# A nanobody against the helix and strand edge of RimP

The nanobody covers a surface of ribosome maturation factor RimP, from the Bacteroidota/Chlorobiota group, where a helix runs beside the exposed edge of a β-strand. The strand offers backbone hydrogen bonds, and the seam between strand and helix offers room for side chains. All structures and outcomes described here are computed, and none has been measured in an experiment.

Target sequence: MNPTQQHLADRVSGLTEEVIVGTDYFLVDVEVRGHKGTRVVEVYIDSEEEVGHDDLALISKEIGFLLDVEDVVDGSYKLELSSPGIKRPLTMPAQYRKNVGRTLRVRFESDGDEEIVVGDLTDADDEEIELELPSAERLQLPYTTITQARIELPW

Starting nanobody: QLQLQESGPGLVKPSETLSLTCTVSGGSVSADNVINSWIRQPPGKGLEWIGHIDDRGRTDYNPSLENRVTISVDTSKNQFSLKLSSVTAADTAVYYCARLDFDFDEFDVTYYRGQGTLVTVSS

Structure prediction before any mutation:
Amino acid sequence: MNPTQQHLADRVSGLTEEVIVGTDYFLVDVEVRGHKGTRVVEVYIDSEEEVGHDDLALISKEIGFLLDVEDVVDGSYKLELSSPGIKRPLTMPAQYRKNVGRTLRVRFESDGDEEIVVGDLTDADDEEIELELPSAERLQLPYTTITQARIELPW
Amino acid sequence: QLQLQESGPGLVKPSETLSLTCTVSGGSVSADNVINSWIRQPPGKGLEWIGHIDDRGRTDYNPSLENRVTISVDTSKNQFSLKLSSVTAADTAVYYCARLDFDFDEFDVTYYRGQGTLVTVSS
Repeated sequence: MNPTQQHLADRVSGLTEEVIVGTDYFLVDVEVRGHKGTRVVEVYIDSEEEVGHDDLALISKEIGFLLDVEDVVDGSYKLELSSPGIKRPLTMPAQYRKNVGRTLRVRFESDGDEEIVVGDLTDADDEEIELELPSAERLQLPYTTITQARIELPW
Repeated sequence: QLQLQESGPGLVKPSETLSLTCTVSGGSVSADNVINSWIRQPPGKGLEWIGHIDDRGRTDYNPSLENRVTISVDTSKNQFSLKLSSVTAADTAVYYCARLDFDFDEFDVTYYRGQGTLVTVSS
């Protein structure tokens, strides 16, 4: 994103956090694209529990009205609110907990080097995850060492 | 791709009916799982929701306005409309059309807002 888009994304992130405070939802990402009159604001939220259609509708309505009141986006725009699909990287501890039992592809730093492993996610807490590797070895990775994690798909 | 465009008179006399139209392009006004809405912002005041009409023709209006508001759809013109009767100076505002699209299969909600049009109520 360019600096103008990043500034807009930061403003939207702050307003989204205000809308979802006190709910089971957490902000995953905000992306802004397009130009004045064609802006697209993409907001991704998730929950450790099941995501409800009525919840997304309500939250989207609240974000949209707050953006309009604050005059954040000039001209016509659209706001897309969605829950991330299985193809987006995991970035929050709650997302890892939600996906315990799945196979992950994890990129992490170890001793100054970057490594990639594929393993079964067996546990996740607020500080780290545990993977079971094909060798049956258990590997514990603090979130601070993880640079990217994705659900490994058979296709 | 989908765009909303407000149109209508910029000046309306007191006691008359304010009539605005929102033209939808790049999509259908009556697509499944759609809510088409009108909102307004009087000068120097907060945003006010006027009402909406869903994909089944069901309407819901702001209680403070419901005696004077009609929202309708014209599928042949791909438009939805606002009529606000018996206007006063208090109805001077920027009027926006807006729309919510729900994709329940993908857990996506998209909100669209038009650019807005100023309507002044004056003798």

Numbering is sequential along each chain and follows no antibody scheme. In the starting design, the binder's CDR3 and the framework residue after it lie along the strand edge. Binder Phe107, Val109, Tyr111 and Arg113 pair backbone to backbone with target Ser83, Leu81, Leu79 and Tyr77, respectively, while their side chains reach toward the helix. Between them, binder Asp108, Thr110 and Tyr112 meet a polar row made of target Ser82, Glu80 and Lys78.

Each design is compared with the baseline, the best design up to that point, which is initially the starting nanobody.

## Target His53 and the polar row

Design 1 combines Phe104→Thr with Thr110→Phe and is predicted to bind far more weakly. In the baseline, binder Phe104 rests against target His53, and Thr110 lies across target Lys78 and Glu80. The swaps take a ring away from the histidine and put another between charged side chains. Either could be costly, but the modelled complex is too uncertain to show new contacts.

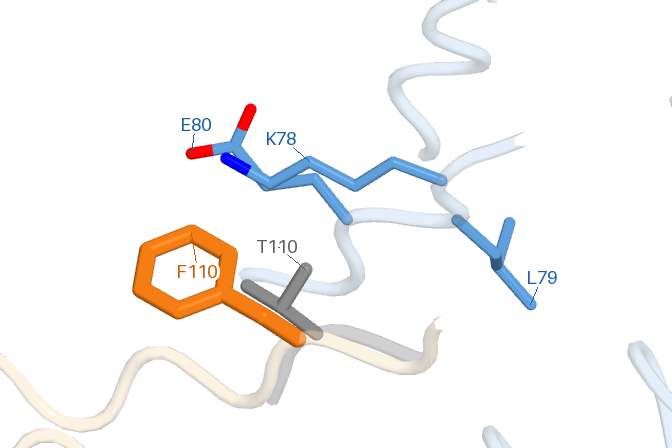
Thr110→Phe beside target Lys78, Leu79 and Glu80, with the old side chain in gray, the new one in orange and target residues in blue. These views use one predicted model apiece and draw its polar contacts as dashes; the description keeps to bonds found in a majority of the models.

Design 2, with Phe104→Tyr and Tyr112→Asp, is inferior by the score. Position 104 stays aromatic, while position 112 loses the ring that lies against target Lys78. An aspartate could in principle pair with that lysine, but no reliable binding arrangement emerges to support the idea.

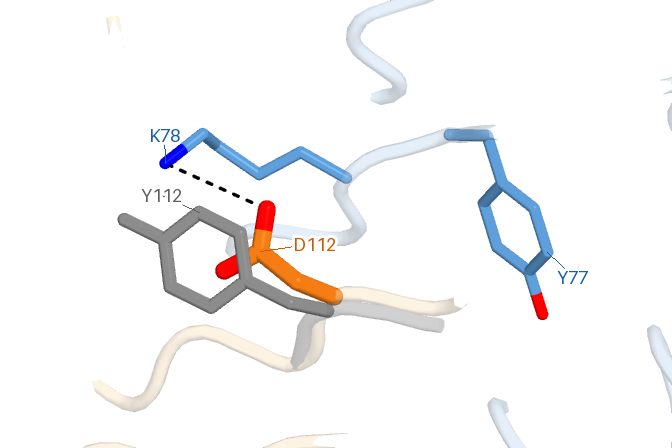
Tyr112→Asp beside target Tyr77 and Lys78.

## The seam between helix and strand

Design 3 makes the swaps Phe107→Trp and Tyr112→Gln, which are expected to hurt. Binder Phe107 fits against target Val51, His53 and Leu56, where an indole may be too large, and glutamine offers target Lys78 less flat surface than tyrosine does. Both explanations are tentative, since the binder cannot be placed with confidence.

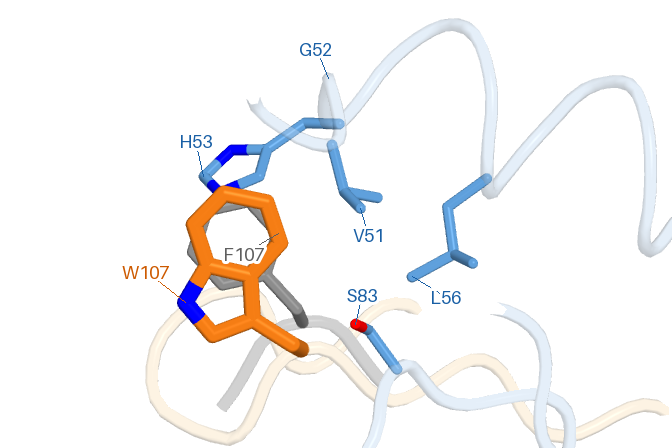
Phe107→Trp among target Val51, His53, Leu56 and Ser83.

With Val109→Trp and Tyr112→Ile, design 4 is predicted to bind more weakly. The compact binder Val109 touches target Leu56, Ala57 and Ser60 while its backbone pairs with the strand. Tryptophan might crowd the helix and disturb that pairing. However, the ring at 112 is also gone, and the new contacts are unresolved.

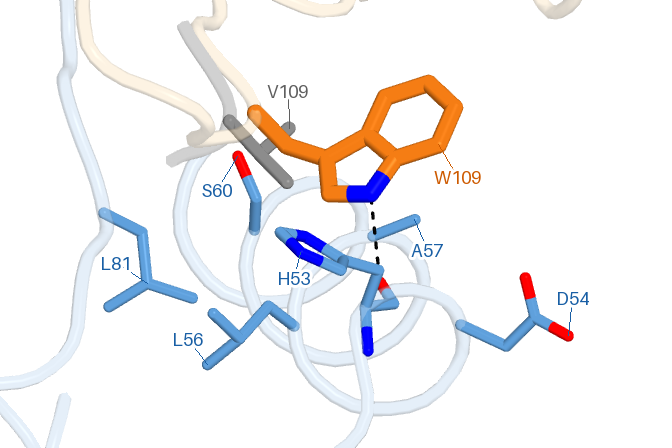
Val109→Trp near target Leu56, Ala57, Ser60 and Leu81.

Design 5 carries Asp108→Tyr and Tyr111→Phe and is inferior by the score. Each swap removes a group that forms a hydrogen bond in the baseline: the Asp108 carboxylate with target Ser82, and the Tyr111 hydroxyl with target Asp68. Those losses may account for the result, though there is no dependable structure to check.

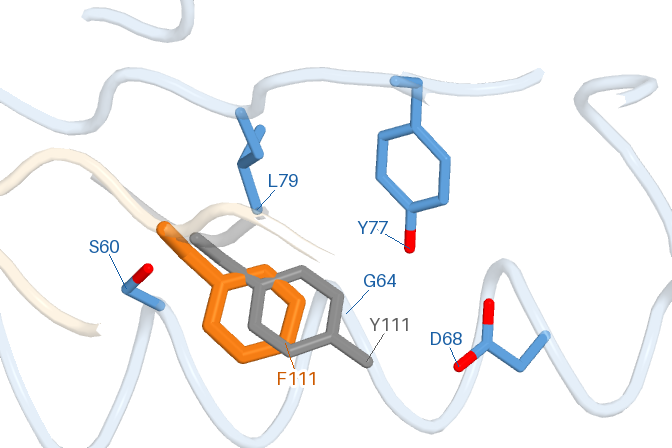
Tyr111→Phe near target Gly64, Asp68, Tyr77 and Leu79.

## Over target Lys78 and Glu80

In design 6, Phe104→Ser and Thr110→Phe are together expected to hurt. Again the ring against target His53 is removed, a phenyl group replaces the threonine over target Lys78 and Glu80, and the binder's position is uncertain. The setback is smaller than in design 1, which differs only by having threonine at 104, and the contacts do not say why.

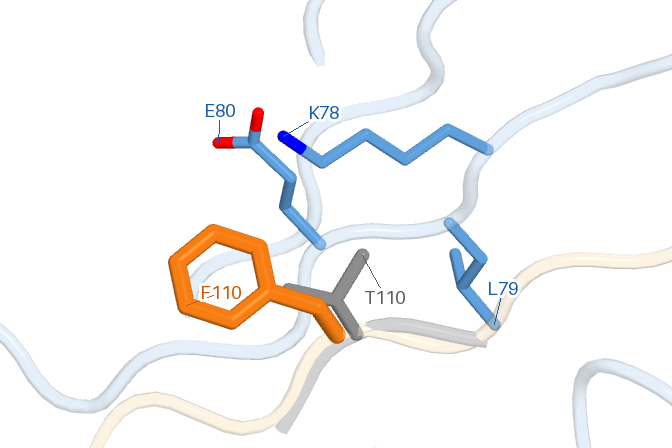
Thr110→Phe with target Lys78, Leu79 and Glu80.

Design 7 pairs Thr110→Tyr with Tyr112→Met and is predicted to bind more weakly. Both binder neighbours of target Lys78 change at once, and no trustworthy pose results. A bulky six-membered ring may suit position 110 poorly, but each design carrying one also has a second swap. The starting nanobody remains the baseline.

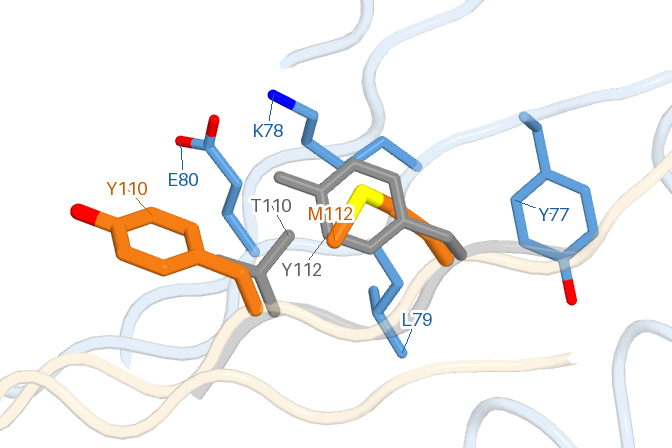
Thr110→Tyr and Tyr112→Met along target Tyr77, Lys78, Leu79 and Glu80.

## The helix face and the strand beside it

Design 8 introduces Leu100→Tyr and Phe107→Tyr and is predicted to bind far more tightly. Binder Leu100 only grazes target Ser60, whereas Tyr100 lies against target Lys61, whose long hydrocarbon stem is a natural partner for a ring. Tyr107 keeps the contacts with target Val51, His53 and Leu56 and the backbone bond to Ser83, with no evident partner for its hydroxyl. Elsewhere, binder Tyr111 adds packing against target Asp68, and Val109 loses touch with target Ala57. The gain cannot be assigned to either swap alone, and both enter the baseline.

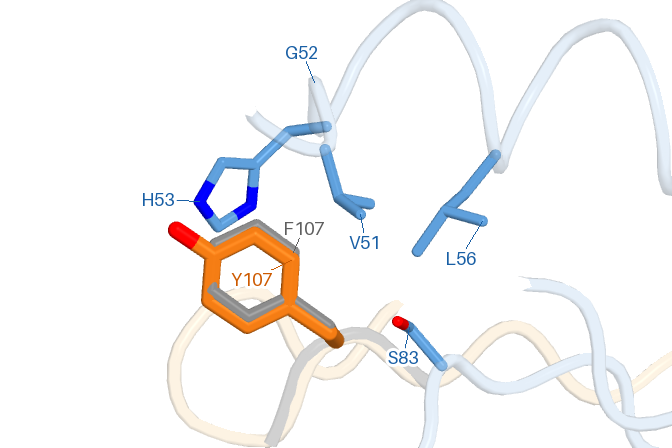
Phe107→Tyr among target Val51, His53, Leu56 and Ser83.

Design 9, which adds Asp108→Leu and Thr110→His, is superior by the score. Leu108 stays against target Ser82 without the hydrogen bond, so that bond appears dispensable. His110 covers target Lys78 and Glu80 as threonine does. The contacts do not explain the gain, although removing a negative charge near target Glu80 may contribute, and a small polar ring plausibly suits these charged neighbours. Both swaps are carried forward.

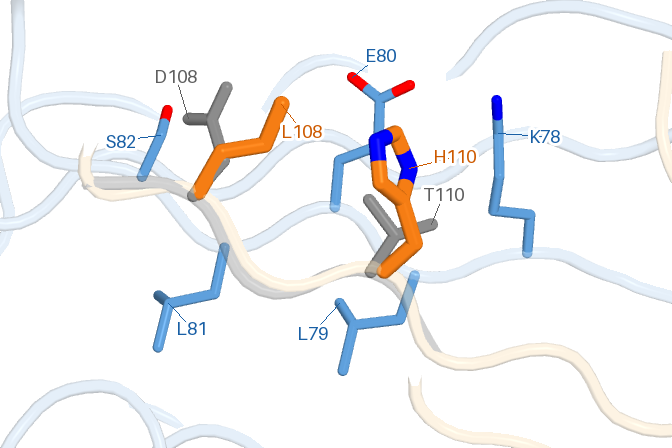
Asp108→Leu and Thr110→His along target Lys78, Glu80 and Ser82.

The swaps in design 10, Tyr100→Trp and Leu108→Thr, are expected to help. The broader ring of Trp100 spans target Ser60 as well as Lys61. Thr108 touches target Glu80 in addition to Ser82, and binder His110 gains a hydrogen bond to target Lys78. Wider coverage of the helix and a better match to the polar row could both matter. This design becomes the baseline.

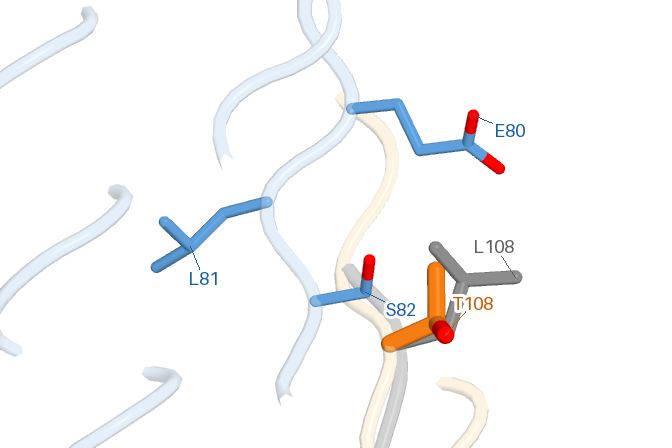
Leu108→Thr beside target Glu80, Leu81 and Ser82.

Design 11 applies Trp100→Leu and Tyr107→Phe and is far inferior by the score. Leu100 reaches target Lys61 but not Ser60, while Phe107 has the same partners as tyrosine. The losses extend beyond the swapped sites: binder Phe102 leaves target Lys61, and His110 gives up both its packing and its hydrogen bond with target Lys78. This mirrors design 8, again without separating the two positions.

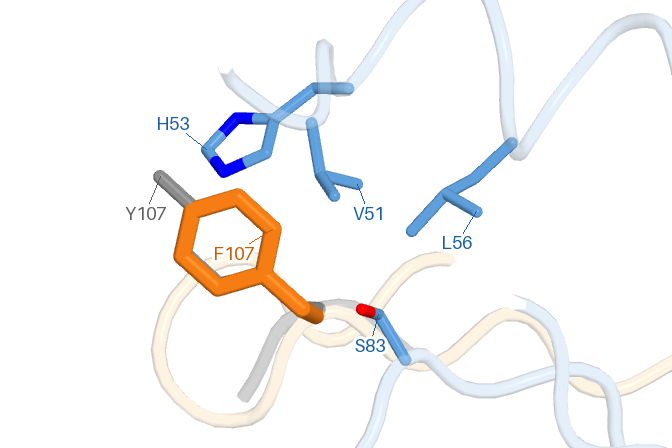
Tyr107→Phe with target Val51, His53, Leu56 and Ser83.

## Along the seam from target Val51 to Asp68

Design 12 has Tyr107→Phe and Val109→Leu and is predicted to bind much more weakly. Both backbone bonds survive, but the side chains sit differently. Phe107 retains target His53 and loses Val51 and Leu56, Leu109 trades target Leu56 for Ala57 while keeping Ser60, and binder Tyr111 comes away from target Gly64. Since phenylalanine keeps its full packing in design 11, the longer leucine may be lifting the binder out of the seam, though the missing hydroxyl could share the blame.

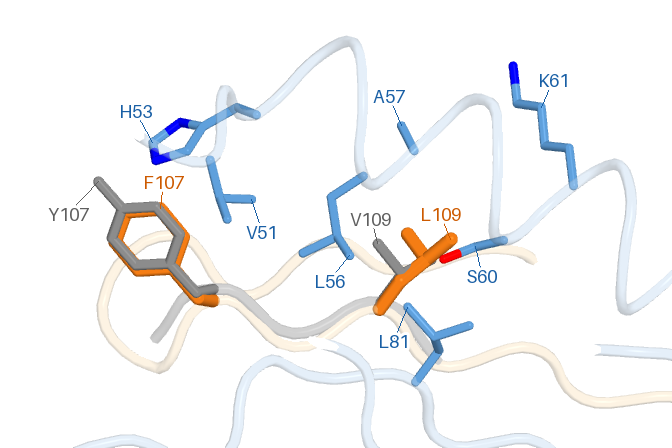
Tyr107→Phe and Val109→Leu near target Val51, His53, Leu56, Ala57 and Ser60.

In design 13, Thr108→Tyr and Tyr111→Glu are expected to hurt greatly. The baseline's Tyr111 nestles among target Gly64, Asp68, Tyr77 and Leu79 and hydrogen-bonds to Asp68. Glutamate removes the ring and would bring a like charge near that aspartate. This is a likely cause, but the pose is unreliable, and Tyr108, also present in design 5, may fit poorly over target Glu80 and Ser82.

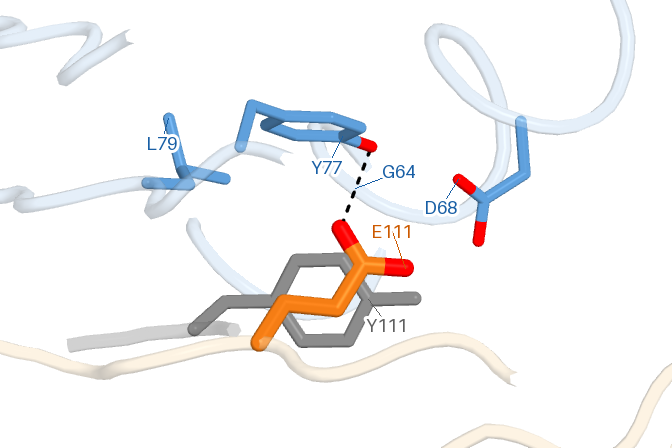
Tyr111→Glu among target Gly64, Asp68, Tyr77 and Leu79.

## Target Lys61, Lys78 and His53

Design 14, with Trp100→Glu and Tyr112→Phe, is inferior by the score. Glu100 forms a salt bridge with target Lys61 in place of the indole's packing on Ser60 and Lys61, and Phe112 still lies against target Lys78. Meanwhile, binder Phe102 loses target Lys61, and His110 loses target Lys78. The charge pair seems not to repay the lost packing, though an effect of the swap at 112 cannot be excluded.

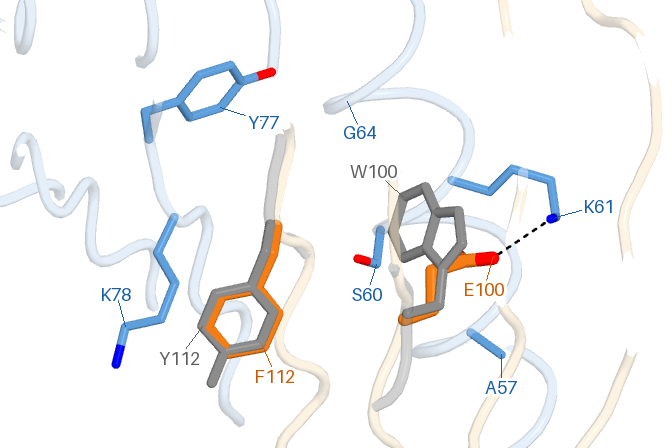
Trp100→Glu and Tyr112→Phe with target Ser60, Lys61, Tyr77 and Lys78.

Design 15 combines Phe104→Tyr with Tyr112→Trp and is predicted to bind about as tightly as the baseline, which stays in place. Tyr104 keeps the packing and backbone hydrogen bond with target His53 but loses Ala57. Trp112 still covers target Lys78, while binder Tyr111 loses target Gly64. Both sites appear to tolerate another aromatic residue, which points to Asp112 as the likelier problem in design 2, although the baselines differ.

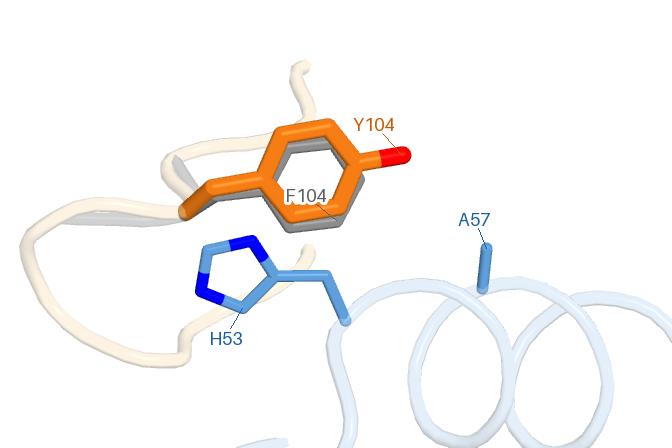
Phe104→Tyr beside target His53 and Ala57.

## The whole interface

The best design overall is design 10, which is predicted to bind far more tightly than the start and has a confidently modelled interface. Its net swaps are Leu100→Trp, Phe107→Tyr, Asp108→Thr and Thr110→His.

Final sequence: QLQLQESGPGLVKPSETLSLTCTVSGGSVSADNVINSWIRQPPGKGLEWIGHIDDRGRTDYNPSLENRVTISVDTSKNQFSLKLSSVTAADTAVYYCARWDFDFDEYTVHYYRGQGTLVTVSS

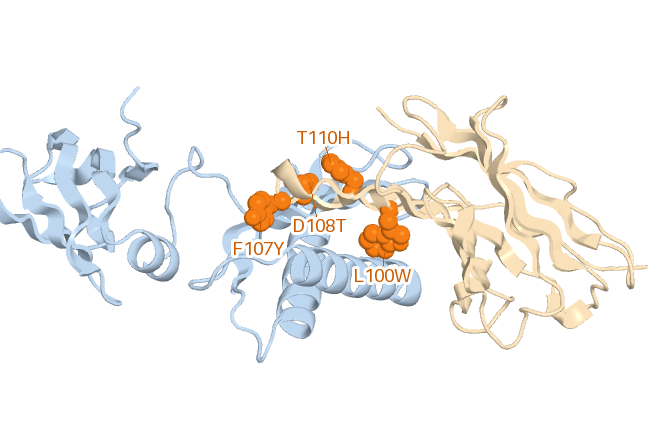
The final complex, with the target in pale blue, the binder in pale orange and side chains that differ from the start as orange spheres.

The predictions favor a binder that pairs with the RimP strand through positions 107, 109, 111 and 113. On the helix side, they favor tyrosine at 107, compact valine at 109 and tyrosine at 111 with its hydroxyl on target Asp68. Binder Arg113, never varied, adds a salt bridge to that aspartate. The helix itself suits broad rings, with tryptophan at 100 over target Ser60 and Lys61, the unchanged Phe102 nearby, and an aromatic residue at 104 against target His53. Over the polar row, the preference is for modest polar side chains, threonine at 108 and histidine at 110, with an aromatic residue at 112 against target Lys78.

The predictions disfavor designs that enlarge 109, put tryptophan at 107, remove the ring at 104 or 112, or replace Tyr111. They also disfavor those with tyrosine at 108, phenylalanine or tyrosine at 110, or an acid in place of a ring beside either target lysine. Because every swap comes with a partner, these preferences are firmer for the combinations than for any single position.